Designing a minibinder against CsgH

A protein strand offers a partner two things: backbone groups that can hydrogen-bond, and side chains that need suitable neighbors. On CsgH, a curli-like amyloid fiber formation chaperone from Rhodocyclales, the site is mostly strands, mixing charged, polar and greasy residues. The problem is to satisfy these together with an 80-residue binder.

Target: MKSVGDYSMYVPWWGYALIMLLAGVGDAMAASSGVRVWAEVTRDGNRWTVAPHVAADAGRVLRYEMSTSKEGPSGRSSTRQGGRVVTQGDAARPLATVQIELGGHDHCKVAVRVLDGDVPVGDLSLQLPD

Starting binder: DTKPSAKVEIKVSGKNLKITIEVDVNGKKDSLTLPSNLEKFESAEVTFELPAGGKYVTFTFSFVYDKKKKILTLKVEIKQ

Predicted starting complex, target first:
């Protein structure tokens, strides 16, 4: 399947967002102390959005991988996303974003790794609902 | 009998990429959305396992973006 262009705006439907920032600081990776990783987590009803971000000295090219694993009565799902980001100093750069539905008794684990070449320089993990 | 279905919506606007996946097995549904950016995105894999009559139906979606050719490739597998 493919899509060419975007012809419509989604009509935003949102509940009330409570932002909990979970900052992943790679203290165990003190040699990479200039890399800060954290996630914005928002919720609209049963729809959860997890948006990890990174900040580091400008001009660094970092690789990232974001994994999610959801389990619950409705079934299971998992994702793995990967890419590269160029840092912009103190300006936060989003890495990857996932929006998932969590019903009652569903739970989800989220993990993010950030690498400089093959060297881990930051990570973050969290569980939903918190 | 079991009738699995999947819908994948890929929207591109400038450099913004949004992938929405919906899966359905006999009325049991799940979905997720991957908002992203073509400057950063390289690949994603998404798996759903939905129950159907004592078994699971597995949906696997694989996305790979070739920045040089500006081609996004999607592979879909549904296994019962």
């Amino acid at each position: 399947m493919k899509s060419v262009g975007d012809y419509s705006m989604y009509v935003p439907w949102w509940g009330y967002a409570l932002i909990m920032l979970l900052a992943g600081v790679g203290d165990a990776m003190a040699a990479s102390s200039g890399v800060r990783v954290w996630a914005e987590v928002t919720r609209d009803g049963n729809r959860w959005t997890v948006a990890p971000h990174v900040a580091a000295d400008a001009g660094r090219v970092l690789r990232y991988e974001m994994s999610t694993s959801k389990e619950g009565p409705s079934g299971r799902s998992s994702t793995r996303q990967g890419g590269r980001v160029v840092t912009q100093g103190d300006a936060a750069r989003p890495l990857a974003t996932v929006q998932i539905e969590l019903g009652g008794h569903d739970h989800c684990k989220v993990a993010v790794r950030v690498l400089d070449g093959d060297v881990p320089v930051g990570d973050l993990s969290l569980q939903l609902p918190d | 009998d079991t009738k699995p279905s999947a819908k994948v919506e890929i929207k591109v606007s400038g450099k913004n990429l949004k992938i929405t996946i919906e899966v359905d097995v006999n009325g049991k549904k799940d979905s997720l959305t991957l908002p992203s950016n073509l400057e950063k995105f390289e690949s994603a894999e998404v798996t759903f396992e939905l129950p159907a009559g004592g078994k699971y139906v597995t949906f696997t979606f694989s996305f790979v973006y070739d920045k040089k050719k500006k081609i996004l490739t999607l592979k879909v597998e549904i296994k019962q």

All structures and outcomes here are a model's predictions, unverified by experiment. Each round edits the best design so far and is compared with it.

1. Q: Consider Glu9Ala, away from the interface, and Leu34Phe, where leucine rests on target Gln81 and Val98. Do they raise, lower or preserve predicted binding? A: They lower it. Phe34 keeps Gln81 but loses Val98, and the binder shifts, perhaps because the ring fits poorly. The starting design stays.

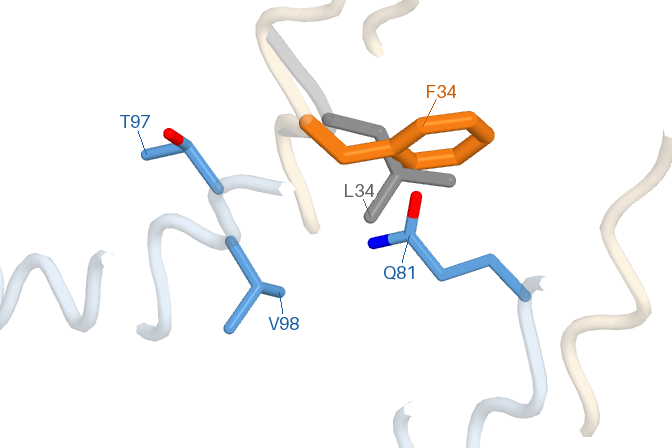
Leu34Phe near target Gln81, Thr97 and Val98, with the old side chain gray, the new one orange and target residues blue. Each close-up shows one of several predicted models, with close polar atoms joined by dashes; a bond that most other predictions lack is treated as absent in the text.

2. Q: What do Lys40Ile, Thr47Ile and Ser62Lys do to predicted affinity? Loop residue Lys40 touches target Tyr64, Arg84, Val85 and Pro94, near like-charged Arg93; Thr47 pairs backbones with target Ser78; Ser62 has no steady contact. A: They leave it about unchanged and are not kept. Ile40 sheds the charge repulsion and reaches target Leu95, but loses a hydrogen bond to Pro94, possibly offsetting the gain.

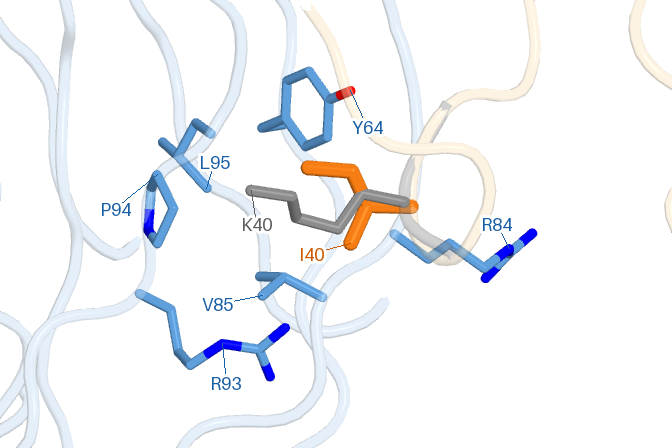
Lys40Ile among target Tyr64, Arg84, Val85, Arg93 and Leu95.

3. Q: With Lys18Ala, Ser31Ala and Phe48Ser, would you expect a stronger or weaker binder? Lys18 lies near target Arg47, Ser31 grazes target Glu101, and Phe48 covers target Ser77. A: Far weaker, by prediction, so they are dropped. Ser48 hardly reaches the target, and binder Glu49 stops packing against target Arg76. Losing the ring plausibly outweighs any relief of repulsion at position 18.

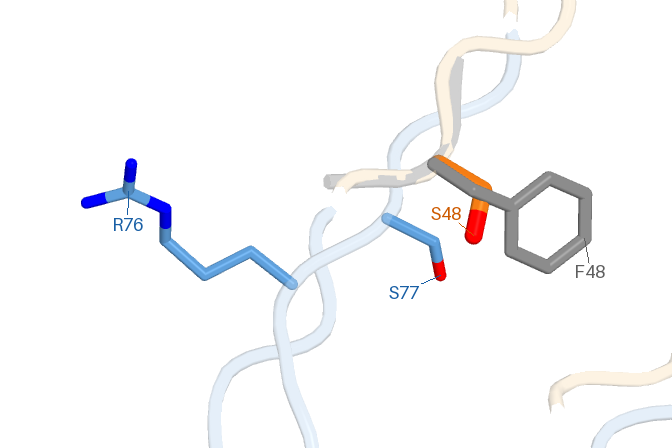
Phe48Ser beside target Arg76 and Ser77.

4. Q: Were the binder to carry Leu32Lys and Phe41Tyr, how would it fare? Leu32 sits against target Thr79 and Ile100, while Phe41 brushes target Tyr64, Gln81 and Gly82. A: Likely far worse, and neither edit stays. Lys32 hydrogen-bonds to target Ser77 and Thr79, but the binder moves. Those bonds may not repay placing a charge beside greasy target Val98.

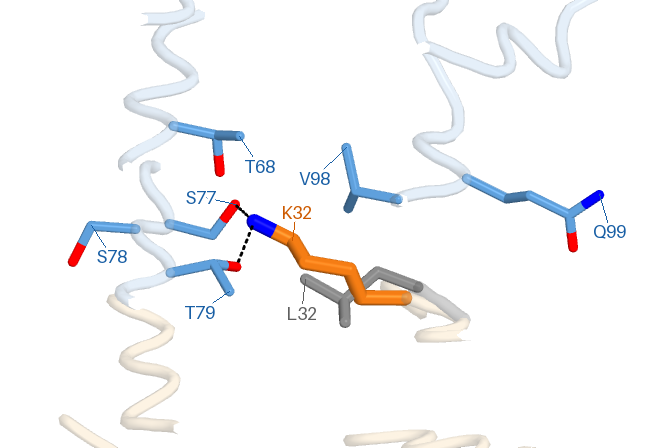
Leu32Lys near target Ser77, Thr79 and Val98.

5. Q: Consider Leu32Ser and Leu34Asn, replacing the third-strand leucines that cover target Thr79, Ile100, Gln81 and Val98. What happens to predicted binding? A: It falls sharply, and both are discarded. Ser32 only skims Thr79, and Asn34 trades its packing for a hydrogen bond to Gln81. Small polar groups probably leave this patch poorly covered.

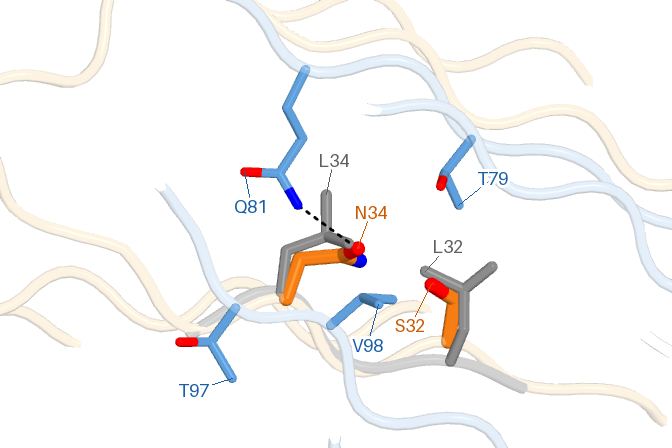
Leu32Ser and Leu34Asn facing target Thr79, Gln81 and Val98.

6. Q: Tell me what Phe41Tyr and Glu42Leu do to modelled affinity. Phe41 makes only glancing contacts; Glu42 pairs backbones with target Gly82, lies over Gly83 and forms a salt bridge with Arg84. A: They lower it and are set aside. Leu42 loses all three interactions, and binder Lys40 loses its backbone bond to Arg84, suggesting that this end of the strand pairing loosens.

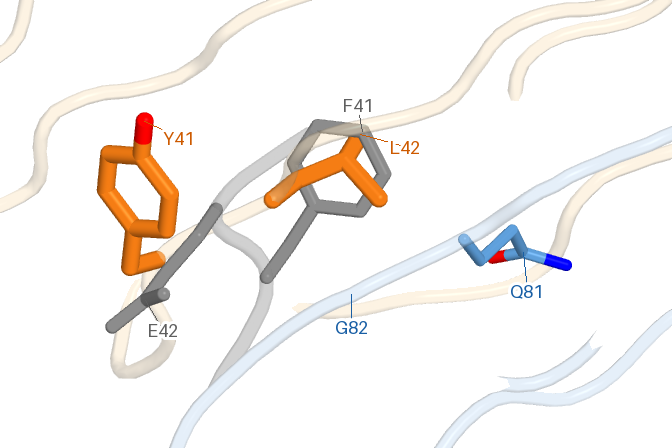
Phe41Tyr and Glu42Leu by target Gln81 and Gly82.

7. Q: If Ala44Pro and Tyr56Asp are made, is the binder stronger or weaker? Ala44 nestles against target Gln81, and Tyr56 against target Arg76. A: It is predicted to be far weaker, and both are dropped. The model cannot place this variant reliably, so its contacts are unknown. Proline, lacking a backbone NH, may disrupt the fourth strand, though losing the tyrosine could also matter.

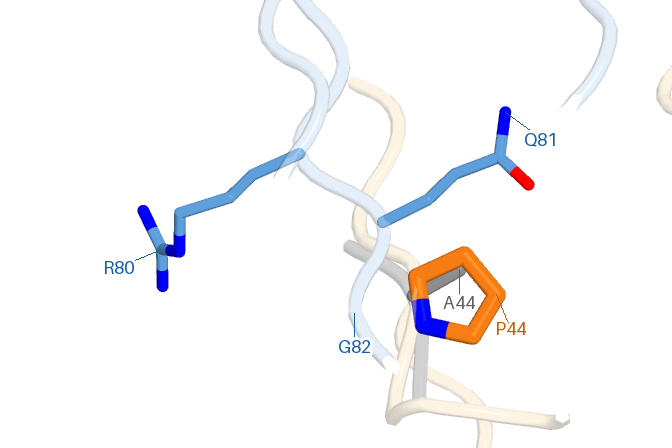
Ala44Pro, laid onto the earlier design's pose, near target Arg80, Gln81 and Gly82.

8. Q: How would the binder fare with Glu42Ser, Glu45Tyr and Val46Gln? The glutamates form salt bridges with target Arg84 and Arg80, respectively, and Val46 touches target Thr79. A: Likely worse, so the starting design remains. Backbone pairing survives and Gln46 adds hydrogen bonds to target Ser78 and Thr79, but both salt bridges vanish. Their combined loss may contribute, as may weakened packing at binder positions 34 and 40.

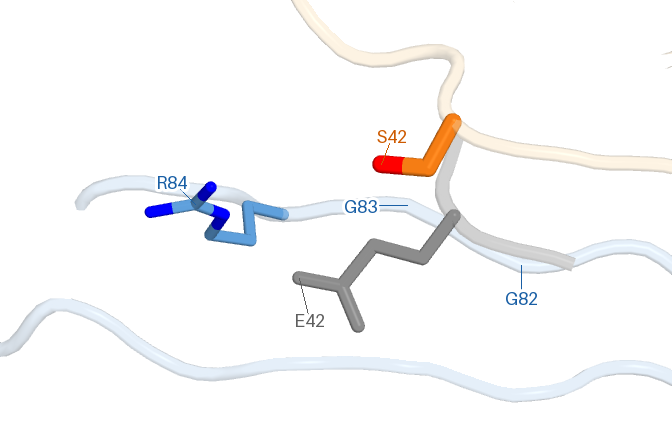
Glu42Ser beside target Gly82, Gly83 and Arg84.

9. Q: Consider Leu32Tyr, Leu34Met and Tyr56Arg. The leucines cover the patch around target Thr79 and Val98, and Tyr56 leans on target Arg76. Does predicted binding rise, fall or hold? A: It falls, and none is kept. Tyr32 hydrogen-bonds to target Gln81, Met34 misses Val98, and Arg56 brings positive charge near Arg76. Repulsion and a shifted fit could both be responsible.

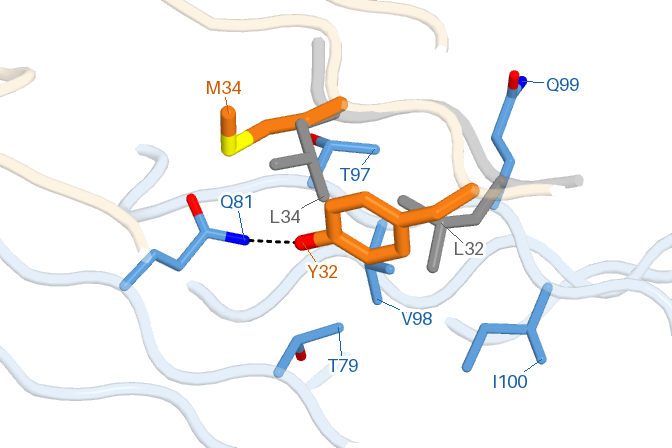
Leu32Tyr and Leu34Met facing target Thr79, Gln81 and Val98.

10. Q: What do Glu39Asp, Lys40Ile and Thr47Ile do to computed affinity? Glu39 grazes target Arg84, Lys40 lies on target Tyr64 and Val85 near Arg93, and Thr47 pairs with target Ser78. A: They raise it, and all three carry forward. Ile40 again reaches target Leu95 and removes a repulsion, which should suit this greasy spot. Yet round 2 has both isoleucines without a gain, and the contacts do not explain why including Asp39 and omitting Lys62 matters.

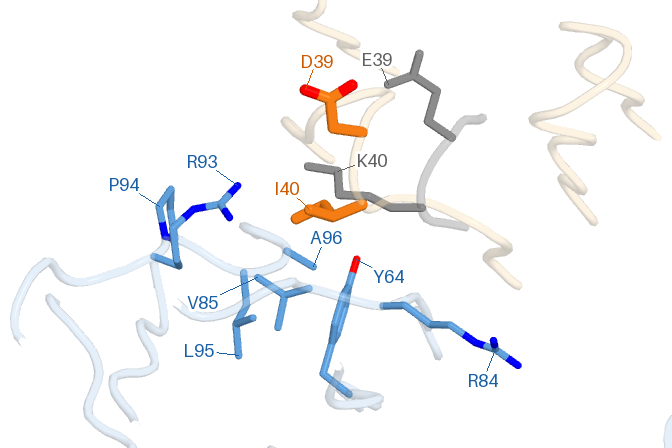
Lys40Ile and Glu39Asp near target Tyr64, Arg84, Val85 and Leu95.

11. Q: Would Glu42Asn and Ile78Val make a stronger or weaker binder? Glu42 engages target Gly82, Gly83 and Arg84, while binder Ile78 has no lasting contact. A: Neither; predicted binding is comparable, and the edits are not adopted. Asn42 keeps the Gly82 backbone bond and Gly83 packing, so the lost Arg84 salt bridge appears dispensable here.

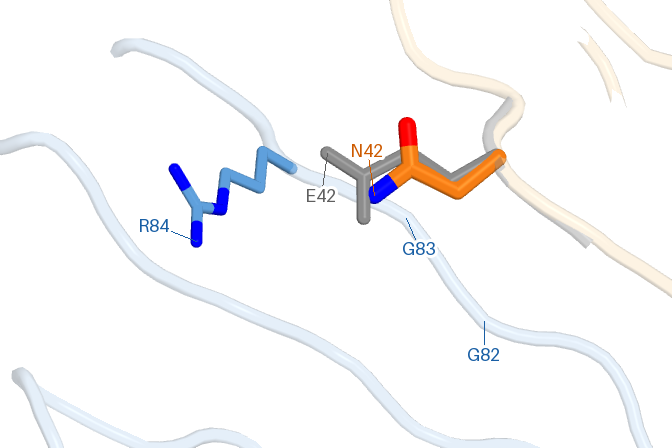
Glu42Asn beside target Gly82, Gly83 and Arg84.

12. Q: Were the binder to carry Ser5Leu, Ala44Ser and Lys79Leu, how would it fare? Of these, only Ala44 steadily touches the target, at Gln81. A: Likely on par, so the best design so far stands. Ser44 still rests on Gln81, probably because serine is close to alanine in size.

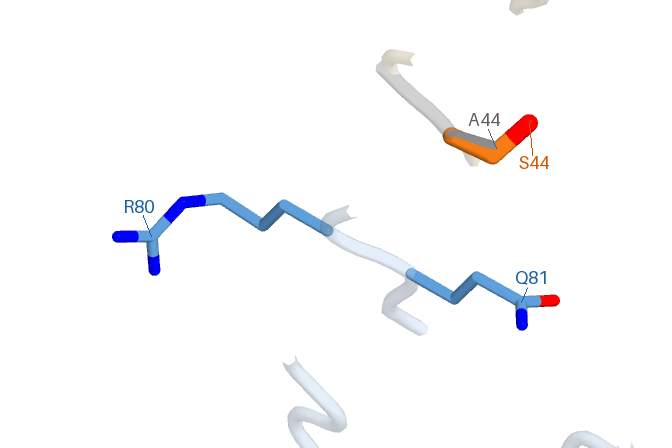
Ala44Ser next to target Arg80 and Gln81.

13. Q: Consider Leu34His, Ala44Gly and Lys79Arg. Leu34 and Ala44 both meet target Gln81, Leu34 also meets Val98, and binder Lys79 makes no steady contact. How does predicted binding respond? A: It drops steeply, and none is retained. His34 hydrogen-bonds to target Gln81 and Thr97 but leaves Val98, Gly44 loses its packing, and Arg79 nears like-charged target Lys2. Lost nonpolar contact is a plausible cause.

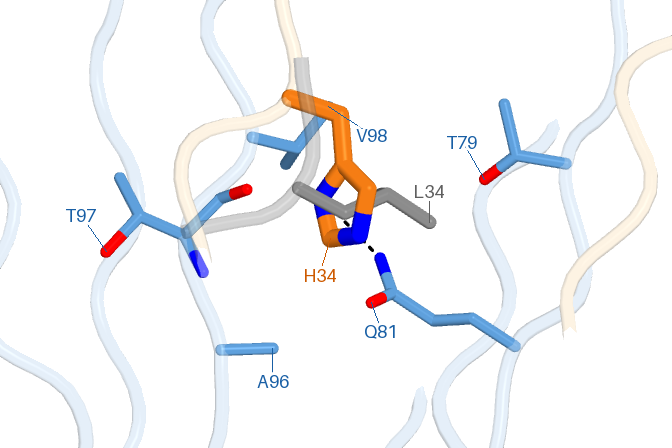
Leu34His among target Gln81, Thr97 and Val98.

14. Q: Tell me what Ser43Met and Glu77Val do to predicted affinity. Ser43 pairs backbones with target Gly82, and binder Glu77 just brushes target Ala17. A: They raise it, and both carry forward. Met43 keeps the pairing and lays its longer side chain over target Gln81 and Gly82, while binder Ile40 gains a hydrogen bond to target Tyr64. The added packing may be what helps, since Val77 has no steady contact.

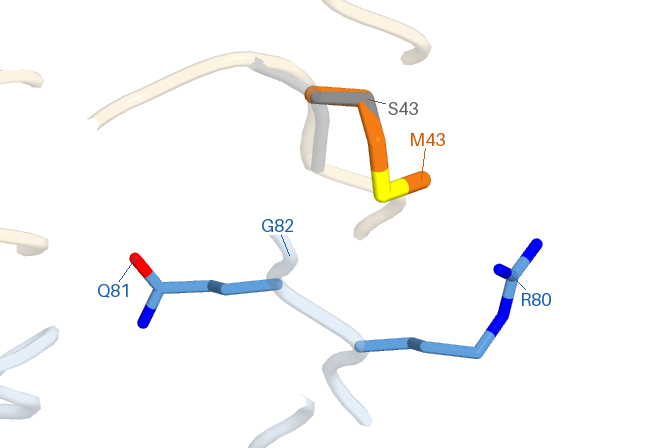
Ser43Met by target Arg80, Gln81 and Gly82.

15. Q: If Ser31Lys and Pro35Ile are made, is the binder stronger or weaker? Ser31 grazes target Glu101; Pro35 pairs backbones with target Thr97 and touches Thr97 and Gln99. A: Stronger, in the model, and both are kept. Ile35 holds Thr97, Lys31 only skims Gln99 and Glu101, and binder Leu32 gains target Val98 as several other contacts fade. The contacts give no clear explanation, though isoleucine generally suits a strand better than proline.

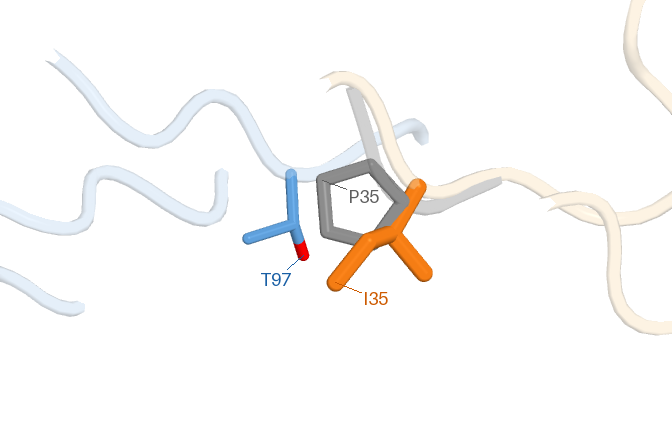
Pro35Ile against target Thr97.

16. Q: How would the binder fare with Lys7Gln, Ile40Tyr and Val46Gly? Lys7 is off the interface, Ile40 rests on target Tyr64 and Val85, and Val46 on target Thr79. A: Likely worse, so they are not kept. Tyr40 adds contact with target Leu95 and a hydrogen bond to Arg93, but Gly46 scarcely reaches Thr79. Glycine may both leave a gap and loosen the strand.

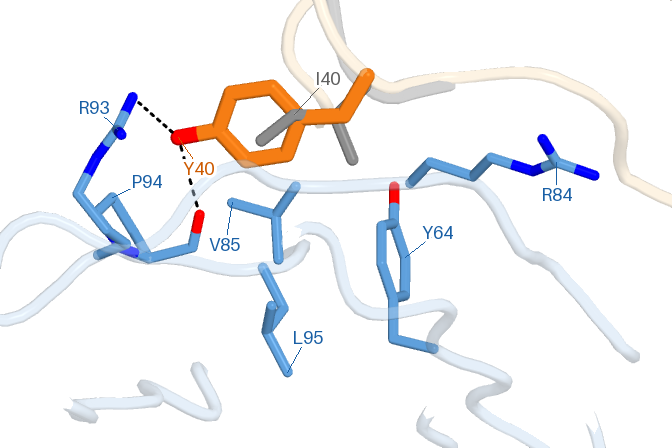
Ile40Tyr among target Tyr64, Val85, Arg93 and Leu95.

The best design overall comes from round 15 and carries Ser31Lys, Pro35Ile, Glu39Asp, Lys40Ile, Ser43Met, Thr47Ile and Glu77Val. It is predicted to bind far better than the start, with a confidently modelled interface.

Final binder: DTKPSAKVEIKVSGKNLKITIEVDVNGKKDKLTLISNLDIFEMAEVIFELPAGGKYVTFTFSFVYDKKKKILTLKVVIKQ

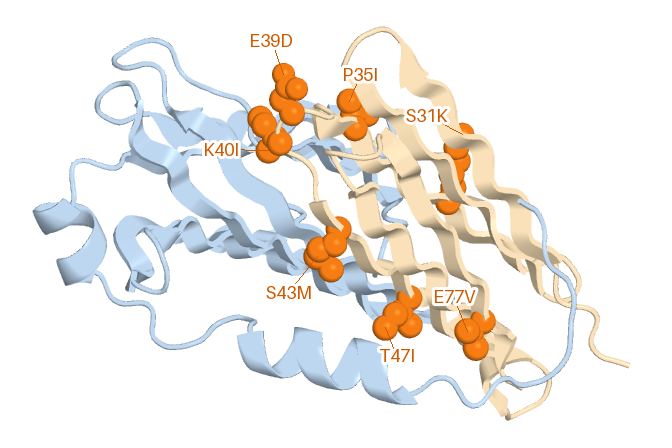
The final complex, with the target pale blue, the binder pale orange and side chains that differ from the start as orange spheres.

What does this target want? The predictions favor backbone pairing along two stretches: binder positions 40 to 49 against target residues 76 to 84, and binder positions 33 and 35 against target Gln99 and Thr97. They favor nonpolar cover from binder Leu32 and Leu34 around target Val98, Ile40 on Tyr64 and Val85, Met43 and a small residue at 44 on Gln81, Val46 on Thr79, and Phe48 on Ser77. Binder Asp30, Glu45 and Glu49 complement target Lys70, Arg80 and Arg76, with Tyr56 also resting on Arg76. Position 42 accepts glutamate or asparagine.

The predictions disfavor polar or aromatic replacements for the two leucines, even when these add hydrogen bonds. They also argue against proline or glycine within the fourth strand at 44, glycine at 46, serine at 48 and a charge at 56. Because every round combines edits, each single-position preference remains an inference.